# Antibody variants against a regulator of ribonuclease activity B domain-containing protein

The target was a regulator of ribonuclease activity B domain-containing protein from Alphaproteobacteria.

Target sequence (residues cited without a prefix): MSLFEDNATILRKIESDGNDLGSPRSIDFCHIFPDKISADAFAQVAETEGFAIAVEEVERETNPWDVTVSKEMTPTCSAITDTEERLDALARSYQGRADGWGFFNV

Starting antibody Fv (heavy chain H: and light chain L:, each numbered sequentially): VH: EVQLVQSGAEVKKPGASVKVSCKASGYTLLLYNMHWVRQAPGQGLEWIGYIRTFTGTTTYRRKFQGRVTMTADTSTSTVYMELSSLRSEDTAVYYCARSQSRPHFFDYWGQGTLVTVSS VL: DVQVTQSPSSLSASVGDRVTITCRSSQSLLDSFGINRLSWYLHKPGKAPQLLIYEASNRASGVPDRFSGSGSGTDFTLTISSLQPEDFATYYCQQSRKYPLTFGQGTKVEIK

Modelled complex:
Amino acid sequence: MSLFEDNATILRKIESDGNDLGSPRSIDFCHIFPDKISADAFAQVAETEGFAIAVEEVERETNPWDVTVSKEMTPTCSAITDTEERLDALARSYQGRADGWGFFNV
Amino acid sequence: EVQLVQSGAEVKKPGASVKVSCKASGYTLLLYNMHWVRQAPGQGLEWIGYIRTFTGTTTYRRKFQGRVTMTADTSTSTVYMELSSLRSEDTAVYYCARSQSRPHFFDYWGQGTLVTVSS
Amino acid sequence: DVQVTQSPSSLSASVGDRVTITCRSSQSLLDSFGINRLSWYLHKPGKAPQLLIYEASNRASGVPDRFSGSGSGTDFTLTISSLQPEDFATYYCQQSRKYPLTFGQGTKVEIK
Repeated sequence: MSLFEDNATILRKIESDGNDLGSPRSIDFCHIFPDKISADAFAQVAETEGFAIAVEEVERETNPWDVTVSKEMTPTCSAITDTEERLDALARSYQGRADGWGFFNV
Repeated sequence: EVQLVQSGAEVKKPGASVKVSCKASGYTLLLYNMHWVRQAPGQGLEWIGYIRTFTGTTTYRRKFQGRVTMTADTSTSTVYMELSSLRSEDTAVYYCARSQSRPHFFDYWGQGTLVTVSS
Repeated sequence: DVQVTQSPSSLSASVGDRVTITCRSSQSLLDSFGINRLSWYLHKPGKAPQLLIYEASNRASGVPDRFSGSGSGTDFTLTISSLQPEDFATYYCQQSRKYPLTFGQGTKVEIK
């Protein structure tokens, strides 16, 4: 229902699949943008907020610019949800939007 | 155990469409991208595109744009690839392959689905 | 498109031999994090490809330590230190630095 409740459900499933959620790990937050200028502007702000940045052009007809921002955090539901919401709001101010999150299973 | 199980072999005529399924088990589908890769007889591996299963966002190699559609059904943990307007050069083994959000390397692959296009 | 070219296209070797396969990219595969976006796969007829090496030099889970990857930027090498009977296969490198994702043409390793 809410983003928090959705993420709580996802995190419970990730944990039940055998993943350790009690330790800090790098979390990737994905975003898509219509052009390079918008993508780079978002990325620059996110970098000043302590995220590691990856900007990639992909072969997608609409929103062909992917920006993944990454930060080490303990993947609690509140940390993930607060971060996702704030980054989505920032992305939307640059004509982009959030496109999911994830992390490595290793 | 992570497994990707694909639908069975298909024989099609030129101009038809084919829809190949890839059922995922042993992991959380939403956390990974699903790619499709093919190998024509006597040829190397060719990347077709991927779907970000979390959001349904797709990216297709330019040569397939307009002919390929990828979808995900998270309730059945199944990803589909449909290729239309088939030609004889589309004869190949089609693989689904999983990757993380990034970097894009393929840690688990389906067993492959042979699609034969013949008149 | 970024092209990756393998050498040799095929080779014959005996069990116990050291085998070296090279992969050369038309552009640097080093990303902004200092990670080389290149992987290696083993492929046998009738089977799914198997990941051997990711990020140029990391062995995938369950892959024997006789497999190693090295190189950076545009030049990469897969080495099998002591070839085993199960290693006769076709090997592919694959770049993920830029879209479209591309594979090398393959190197077939055959029993001598």

All structures and outcomes reported here were predicted by a structural model and, though plausible, were not verified by experiment.

## 1. H:Thr59Phe

The first round placed phenylalanine at H:Thr59 in CDR-H2, where threonine lay against Val58 and Glu59 and hydrogen-bonded to Arg60. Predicted affinity was lower than for the starting design. The ring kept the packing but could not form the hydrogen bond, a likely cause of the decline. The salt bridge between L:Arg37 and Glu56 also disappeared.

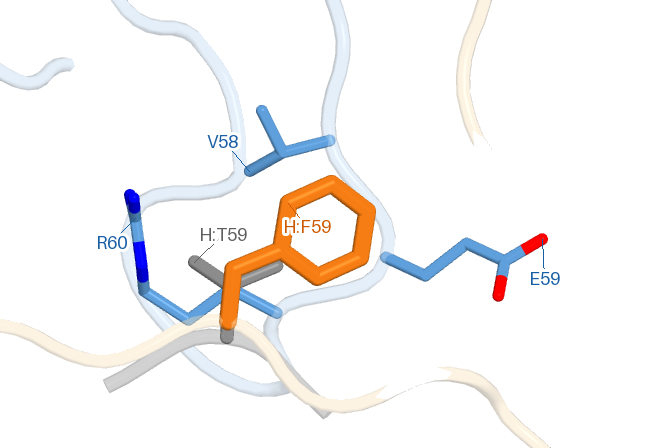
H:Thr59Phe is shown with the old side chain in gray, the new one in orange and target residues Val58, Glu59 and Arg60 in blue. The close-ups each come from a single predicted structure, whose polar contacts are dashed; the discussion ignores those that don't recur across predictions.

## 2. H:Arg102Tyr + L:Tyr99Lys

In CDR-H3, H:Arg102 touched Ala54 and Thr68 and hydrogen-bonded to Ser70, while L:Tyr99 in CDR-L3 rested on Val58. With both replaced, computed binding went down. H:Tyr102 retained only Ala54, L:Lys99 still met Val58, and L:Arg37 lost its salt bridge. The missing polar contacts may have mattered, but neither change was tested alone.

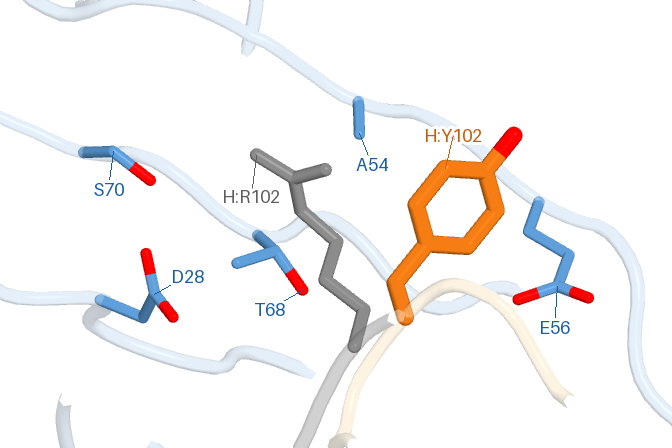
H:Arg102Tyr is shown beside target residues Ala54, Thr68 and Ser70.

## 3. H:Thr28Arg

Arginine replaced H:Thr28 of CDR-H1, which sat against Lys13 on a target helix and hydrogen-bonded to Asp17 through its backbone and side chain. Predicted affinity decreased. Arginine still touched Lys13 but made no bond to Asp17, suggesting that anchoring to this aspartate mattered more than offering it an opposite charge.

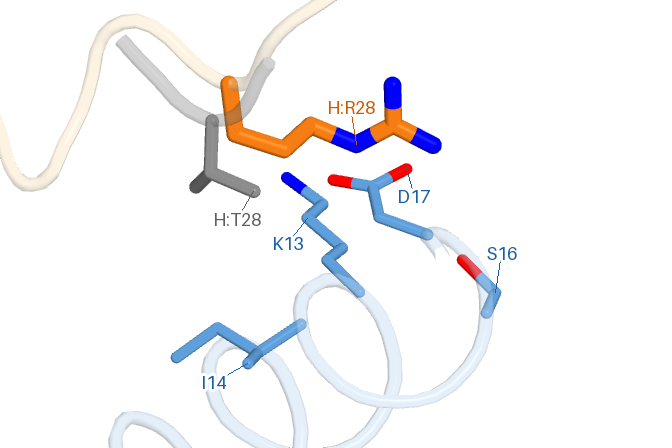
H:Thr28Arg appears with target residues Lys13, Ile14 and Asp17.

## 4. H:Thr28Tyr + L:Tyr99Trp

This round exchanged H:Thr28, the partner of Lys13 and Asp17, together with L:Tyr99 on Val58. Computed binding was essentially unchanged, and the starting design was retained. H:Tyr28 kept Lys13 and the backbone bond to Asp17 and reached Ile10. L:Trp99 hydrogen-bonded to Glu56, which lost its salt bridge with L:Arg37. Gains and losses may have cancelled.

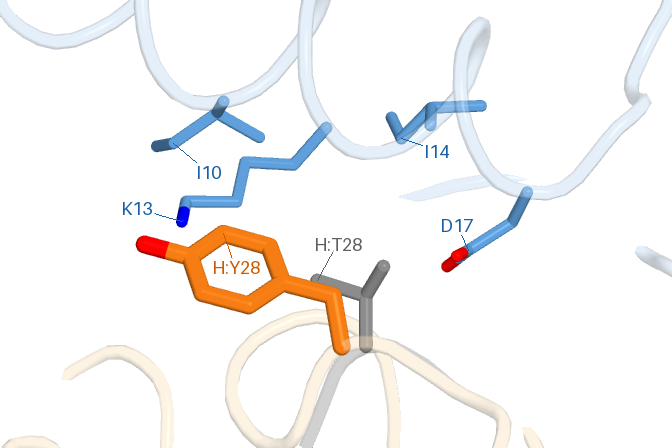
H:Thr28Tyr is drawn with target residues Ile10, Lys13 and Asp17.

## 5. H:Phe54Gln

Glutamine took the place of H:Phe54, a CDR-H2 residue in contact with Ile10, Gly100 and Trp101. Predicted affinity increased, making this the best design so far. Glutamine preserved the packing against Ile10 and Gly100 and hydrogen-bonded to the Trp101 backbone. Nearby, H:Leu31 reached Trp101 and Phe103, and H:Arg52 bonded to the Asp99 backbone. The amide probably helped by satisfying a main-chain group that a phenyl ring could only cover.

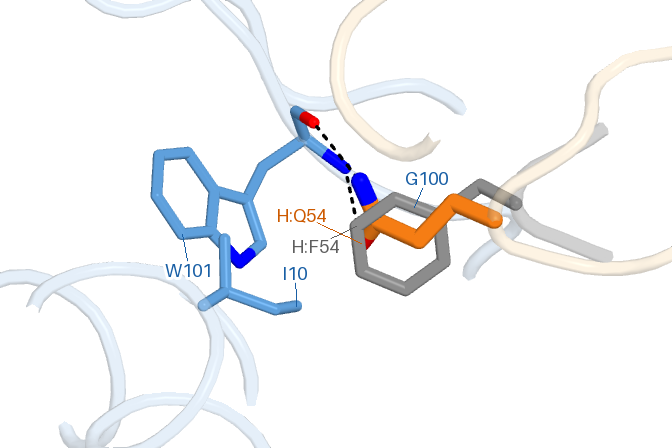
H:Phe54Gln is shown among target residues Ile10, Gly100 and Trp101.

## 6. H:Tyr50Trp + L:Tyr99Ile

H:Tyr50 in CDR-H2 only grazed Arg60 and Asp66, and L:Tyr99 lay on Val58. Changing both left predicted affinity about level with the best design so far, and neither was kept. Both new side chains touched Val58, and isoleucine also met Glu59. Contact was lost between H:Gln54 and Ile10 and between H:Phe105 and Phe104, perhaps offsetting the added packing.

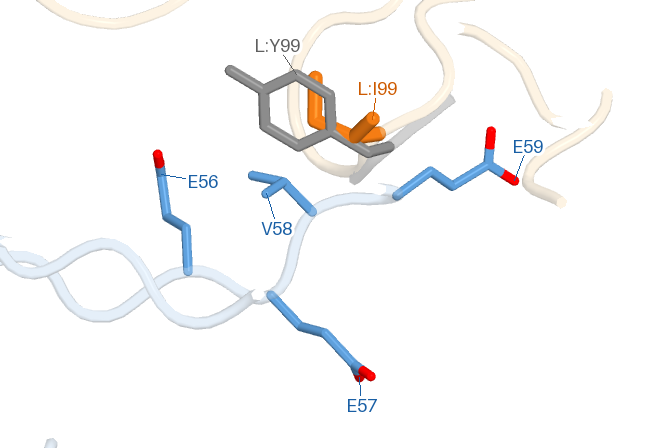
L:Tyr99Ile appears alongside target residues Glu56 to Glu59.

## 7. H:Arg52His + H:Ser101Thr

Before these changes, H:Arg52 in CDR-H2 touched Cys30 and held Asp99 by a salt bridge and a bond to its backbone, while H:Ser101 in CDR-H3 hydrogen-bonded to Asp28. By the model, the variant was about as likely to bind, and it was set aside. Histidine kept only the backbone bond, whereas threonine maintained the Asp28 bond and picked up Cys30. Either the salt bridge contributed little or the new packing compensated.

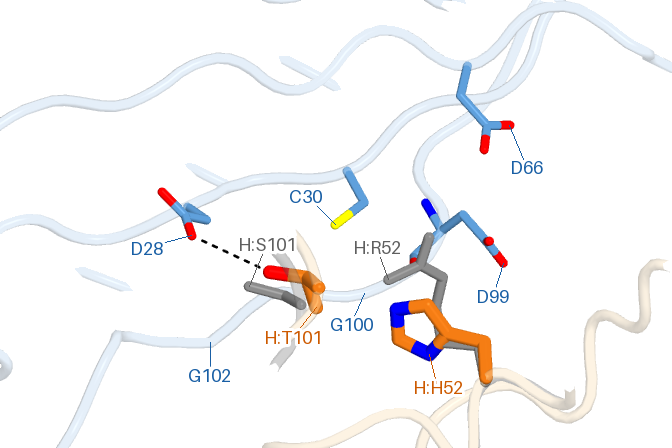
H:Arg52His + H:Ser101Thr is shown with target residues Asp28, Cys30 and Asp99.

## 8. H:Gln100Asp

Aspartate was substituted for H:Gln100, which leaned on Phe104 from CDR-H3. Computed binding held roughly steady, so glutamine stayed. The shorter side chain scarcely reached Phe103 and Phe104, but H:Arg102 came into contact with Phe104, possibly making up for the loss.

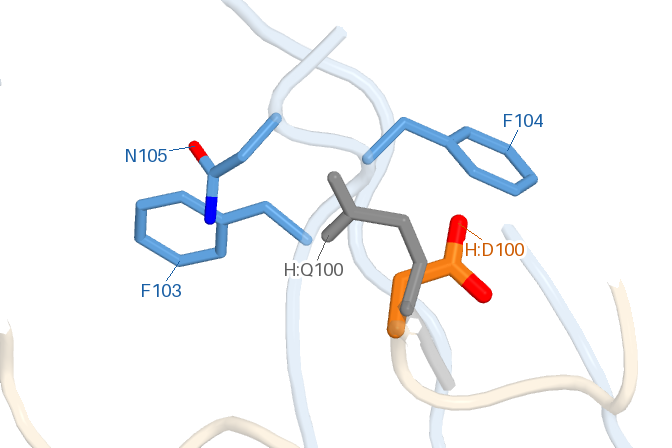
H:Gln100Asp is drawn near target residues Phe103, Phe104 and Asn105.

## 9. H:Thr57Tyr

H:Thr57 in CDR-H2 fitted against Arg60 and Asp99 and hydrogen-bonded to the latter. With tyrosine there, predicted affinity was far lower. The ring extended to Ile32 and its hydroxyl bonded to the Thr62 backbone, but the Asp99 bond was gone. The site probably needed a small polar residue, and more distant contacts were no substitute.

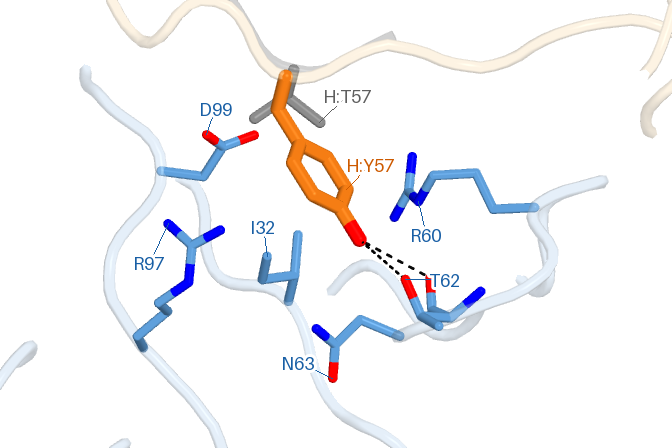
H:Thr57Tyr is shown with target residues Ile32, Arg60, Thr62 and Asp99.

## 10. L:Tyr99His

L:Tyr99, whose contact was with Val58, was now changed alone, to histidine. The model judged this variant more likely to bind, and the change was carried forward. Histidine stayed on Val58, touched Glu59 and hydrogen-bonded to its backbone. H:Tyr60 also formed a main-chain bond with Glu59, while H:Arg102 traded Ala54 and Thr68 for a salt bridge to Asp28 and a bond to Ser70. The smaller polar ring may have allowed closer pairing with the Glu59 loop.

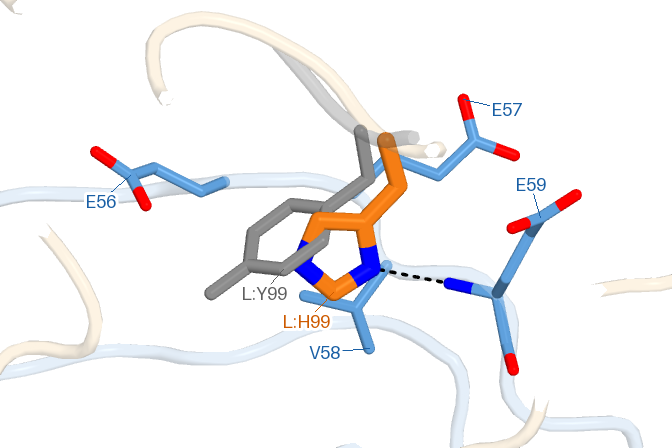
L:Tyr99His appears beside target residues Glu56 to Glu59.

## 11. H:Gln100Leu + L:His99Tyr

In the best design so far, H:Gln100 bonded to the backbone of Asn105 and L:His99 to that of Glu59. Introducing leucine and restoring tyrosine sent computed binding down. Leucine merely touched Asn105 and tyrosine Val58, so neither backbone bond survived. Round 10 suggested that removing histidine explained at least part of the decline, while the role of leucine remained unresolved.

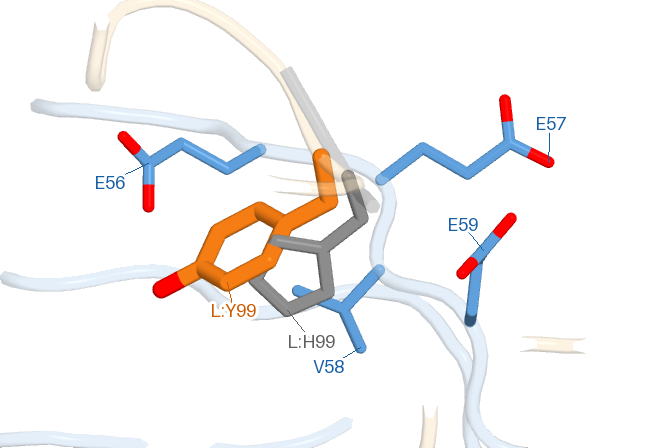
L:His99Tyr is drawn with target residues Glu56 to Glu59.

## 12. H:Leu29Phe + H:Ser101Phe

Phenylalanine replaced both H:Leu29 in CDR-H1, which had no consistent target contact, and H:Ser101, which touched Gly102 and bonded to Asp28 and the Phe103 backbone. Predicted affinity was higher, and both changes were adopted. H:Phe101 gave up those bonds and spread across Asp28, Cys30, Gly100, Trp101 and Gly102, and L:Tyr54 gained contact with Phe104. Glycines leave a flat strand surface that plausibly suited an aromatic ring. H:Phe29 stayed clear of the target, but an effect on loop shape could not be excluded.

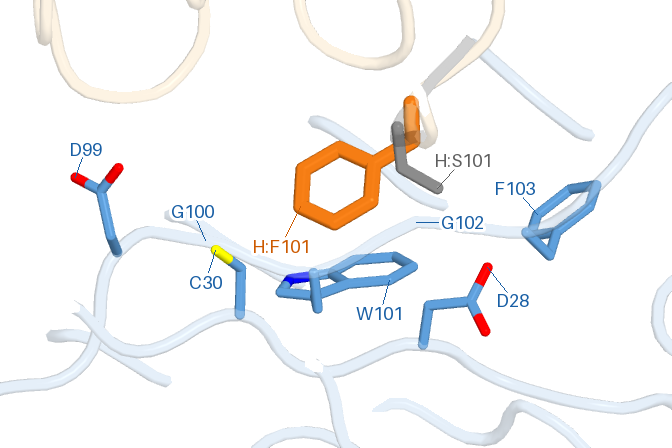
H:Ser101Phe is shown with target residues Asp28, Cys30 and Asp99 to Phe103.

## 13. H:Tyr27Glu + L:Tyr54Leu

H:Tyr27 in CDR-H1 brushed Lys13 and Asp17, whereas the framework residue L:Tyr54 lay against Phe104 and Val106. Predicted affinity decreased when both were exchanged. Glutamate hydrogen-bonded to Asn105, but H:Gln100 lost its own bond to that residue, and leucine made no lasting target contact. Uncovering the hydrophobic Phe104 and Val106 was one possible cause, although the changes were not separated.

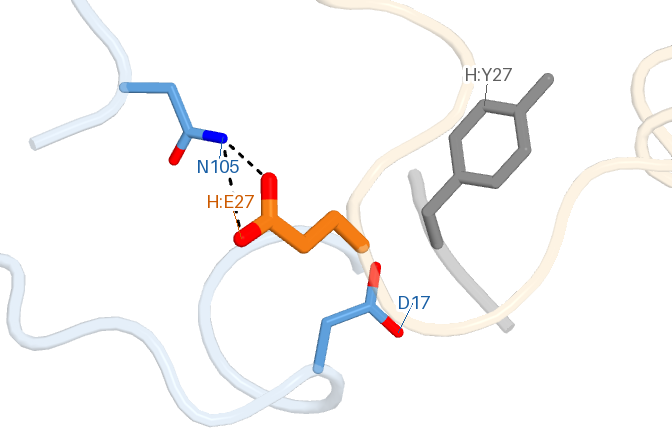
H:Tyr27Glu appears with target residues Asp17 and Asn105.

## 14. H:Phe105Glu

Glutamate was introduced at H:Phe105, the CDR-H3 ring that rested against the target's Phe104. The resulting design was less likely to bind, by the model. Glutamate did not engage the target, and CDR-H1 lost interactions with Asp17, Phe103 and Asn105. A carboxylate was presumably a poor replacement for aromatic packing.

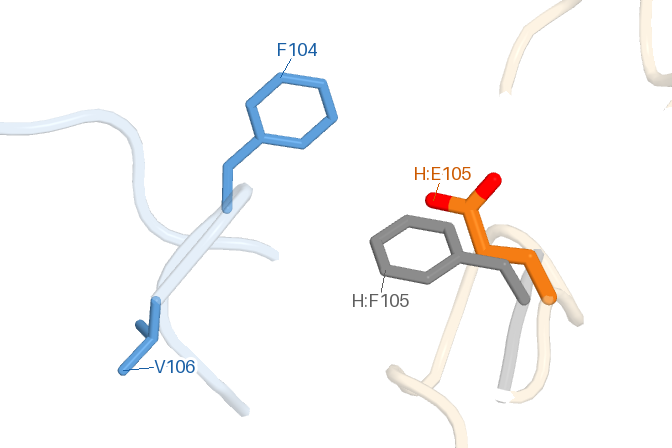
H:Phe105Glu is drawn near target residues Phe104 and Val106.

## 15. H:Thr59Lys

This round put lysine at H:Thr59, which contacted Val58 and Glu59 and bonded to Arg60. Computed binding went down. Lysine kept Val58 and formed a salt bridge with Asp99, but placed its positive charge close to Arg60. As with phenylalanine, loss of the Arg60 hydrogen bond was a likely cost, here perhaps compounded by repulsion.

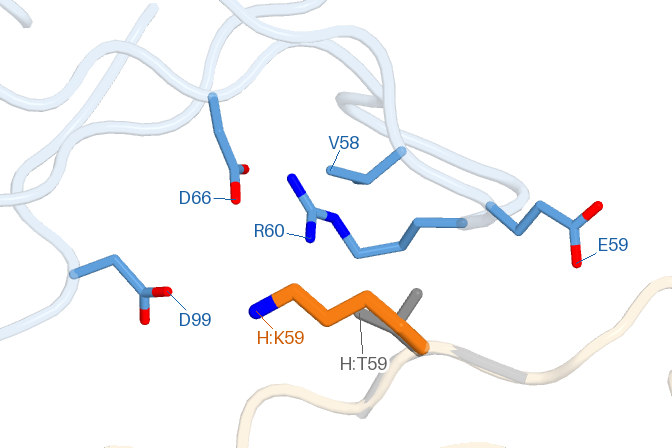
H:Thr59Lys is shown among target residues Val58, Glu59, Arg60 and Asp99.

## 16. H:Leu31Val + L:Arg37Lys

These changes shortened H:Leu31 in CDR-H1, which touched Ile14, Gly102 and Phe103, and L:Arg37 in CDR-L1, the salt-bridge partner of Glu56. Predicted affinity was lower. Valine no longer met Phe103, and lysine found no stable partner on the target. Reach may have mattered at either position, even with the chemical character preserved.

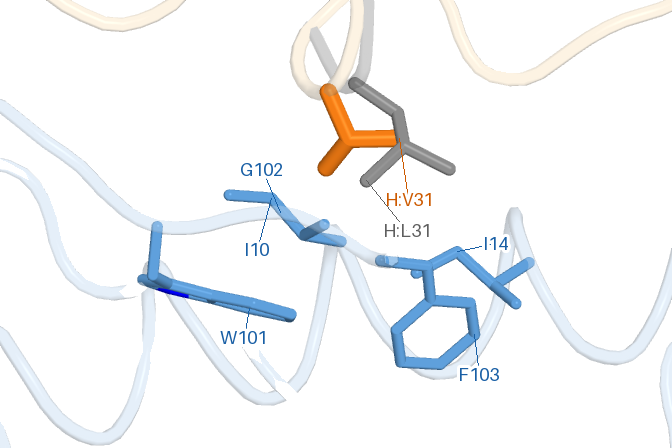
H:Leu31Val appears beside target residues Ile14, Gly102 and Phe103.

## 17. H:Thr57His

Histidine replaced H:Thr57, which lay against Arg60 and hydrogen-bonded to Asp99. Predicted affinity decreased. Histidine retained these interactions and added Ile32, so the contacts alone did not explain the result. Taken with the larger penalty for tyrosine, which lost the Asp99 bond, it suggested that bulk itself was unfavorable here.

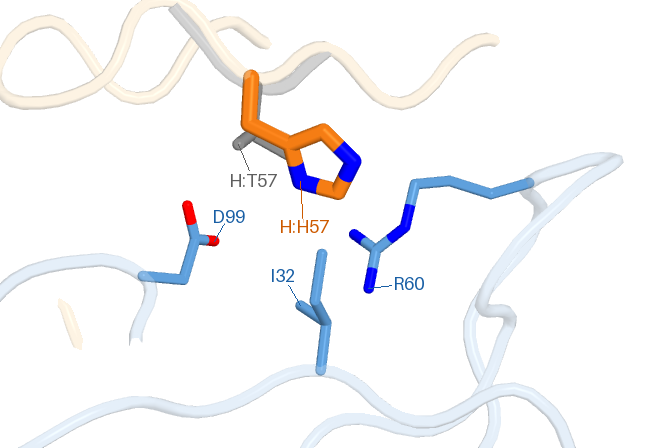
H:Thr57His is drawn with target residues Ile32, Arg60 and Asp99.

## The resulting design and the target's preferences

The best design overall came from round 12 and carried H:Leu29Phe + H:Phe54Gln + H:Ser101Phe + L:Tyr99His. Its predicted affinity was far higher than that of the starting design, and its interface was modelled with confidence.

Final sequence: VH: EVQLVQSGAEVKKPGASVKVSCKASGYTFLLYNMHWVRQAPGQGLEWIGYIRTQTGTTTYRRKFQGRVTMTADTSTSTVYMELSSLRSEDTAVYYCARSQFRPHFFDYWGQGTLVTVSS VL: DVQVTQSPSSLSASVGDRVTITCRSSQSLLDSFGINRLSWYLHKPGKAPQLLIYEASNRASGVPDRFSGSGSGTDFTLTISSLQPEDFATYYCQQSRKHPLTFGQGTKVEIK

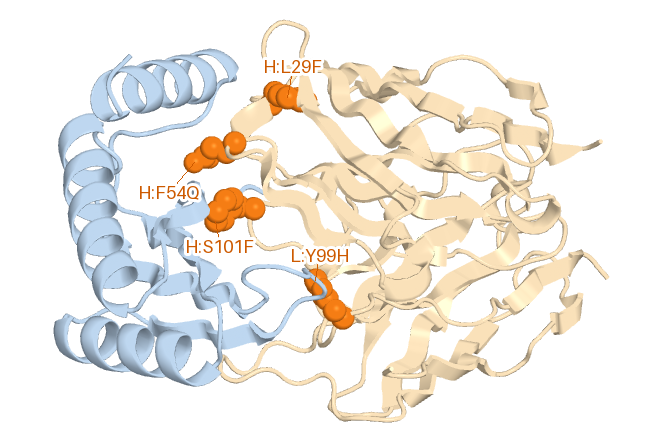
The whole final complex is shown with the target in pale blue, the binder in pale orange and the side chains that differ from the start as orange spheres.

The predictions favored medium-sized polar side chains that both packed against the target and hydrogen-bonded to its backbone: H:Gln54 at Trp101 and L:His99 at Glu59, each supported by a single change. They also favored an aromatic H:Phe105 against Phe104. Support for H:Phe101 over the glycine-rich strand, L:Tyr54 on Phe104 and Val106, and the reach of H:Leu31, H:Arg102 and L:Arg37 came only from paired changes and was less certain.

Small hydroxyl-bearing residues carried much of the remaining interface, with H:Thr28 bonding to Asp17, H:Thr57 to Asp99 and H:Thr59 to Arg60. The predictions argued against rings in place of H:Thr57 or H:Thr59, long positive side chains in place of H:Thr28 or H:Thr59, and an acid in place of H:Phe105. Overall, they favored keeping these compact anchors over enlarging them to reach additional target residues.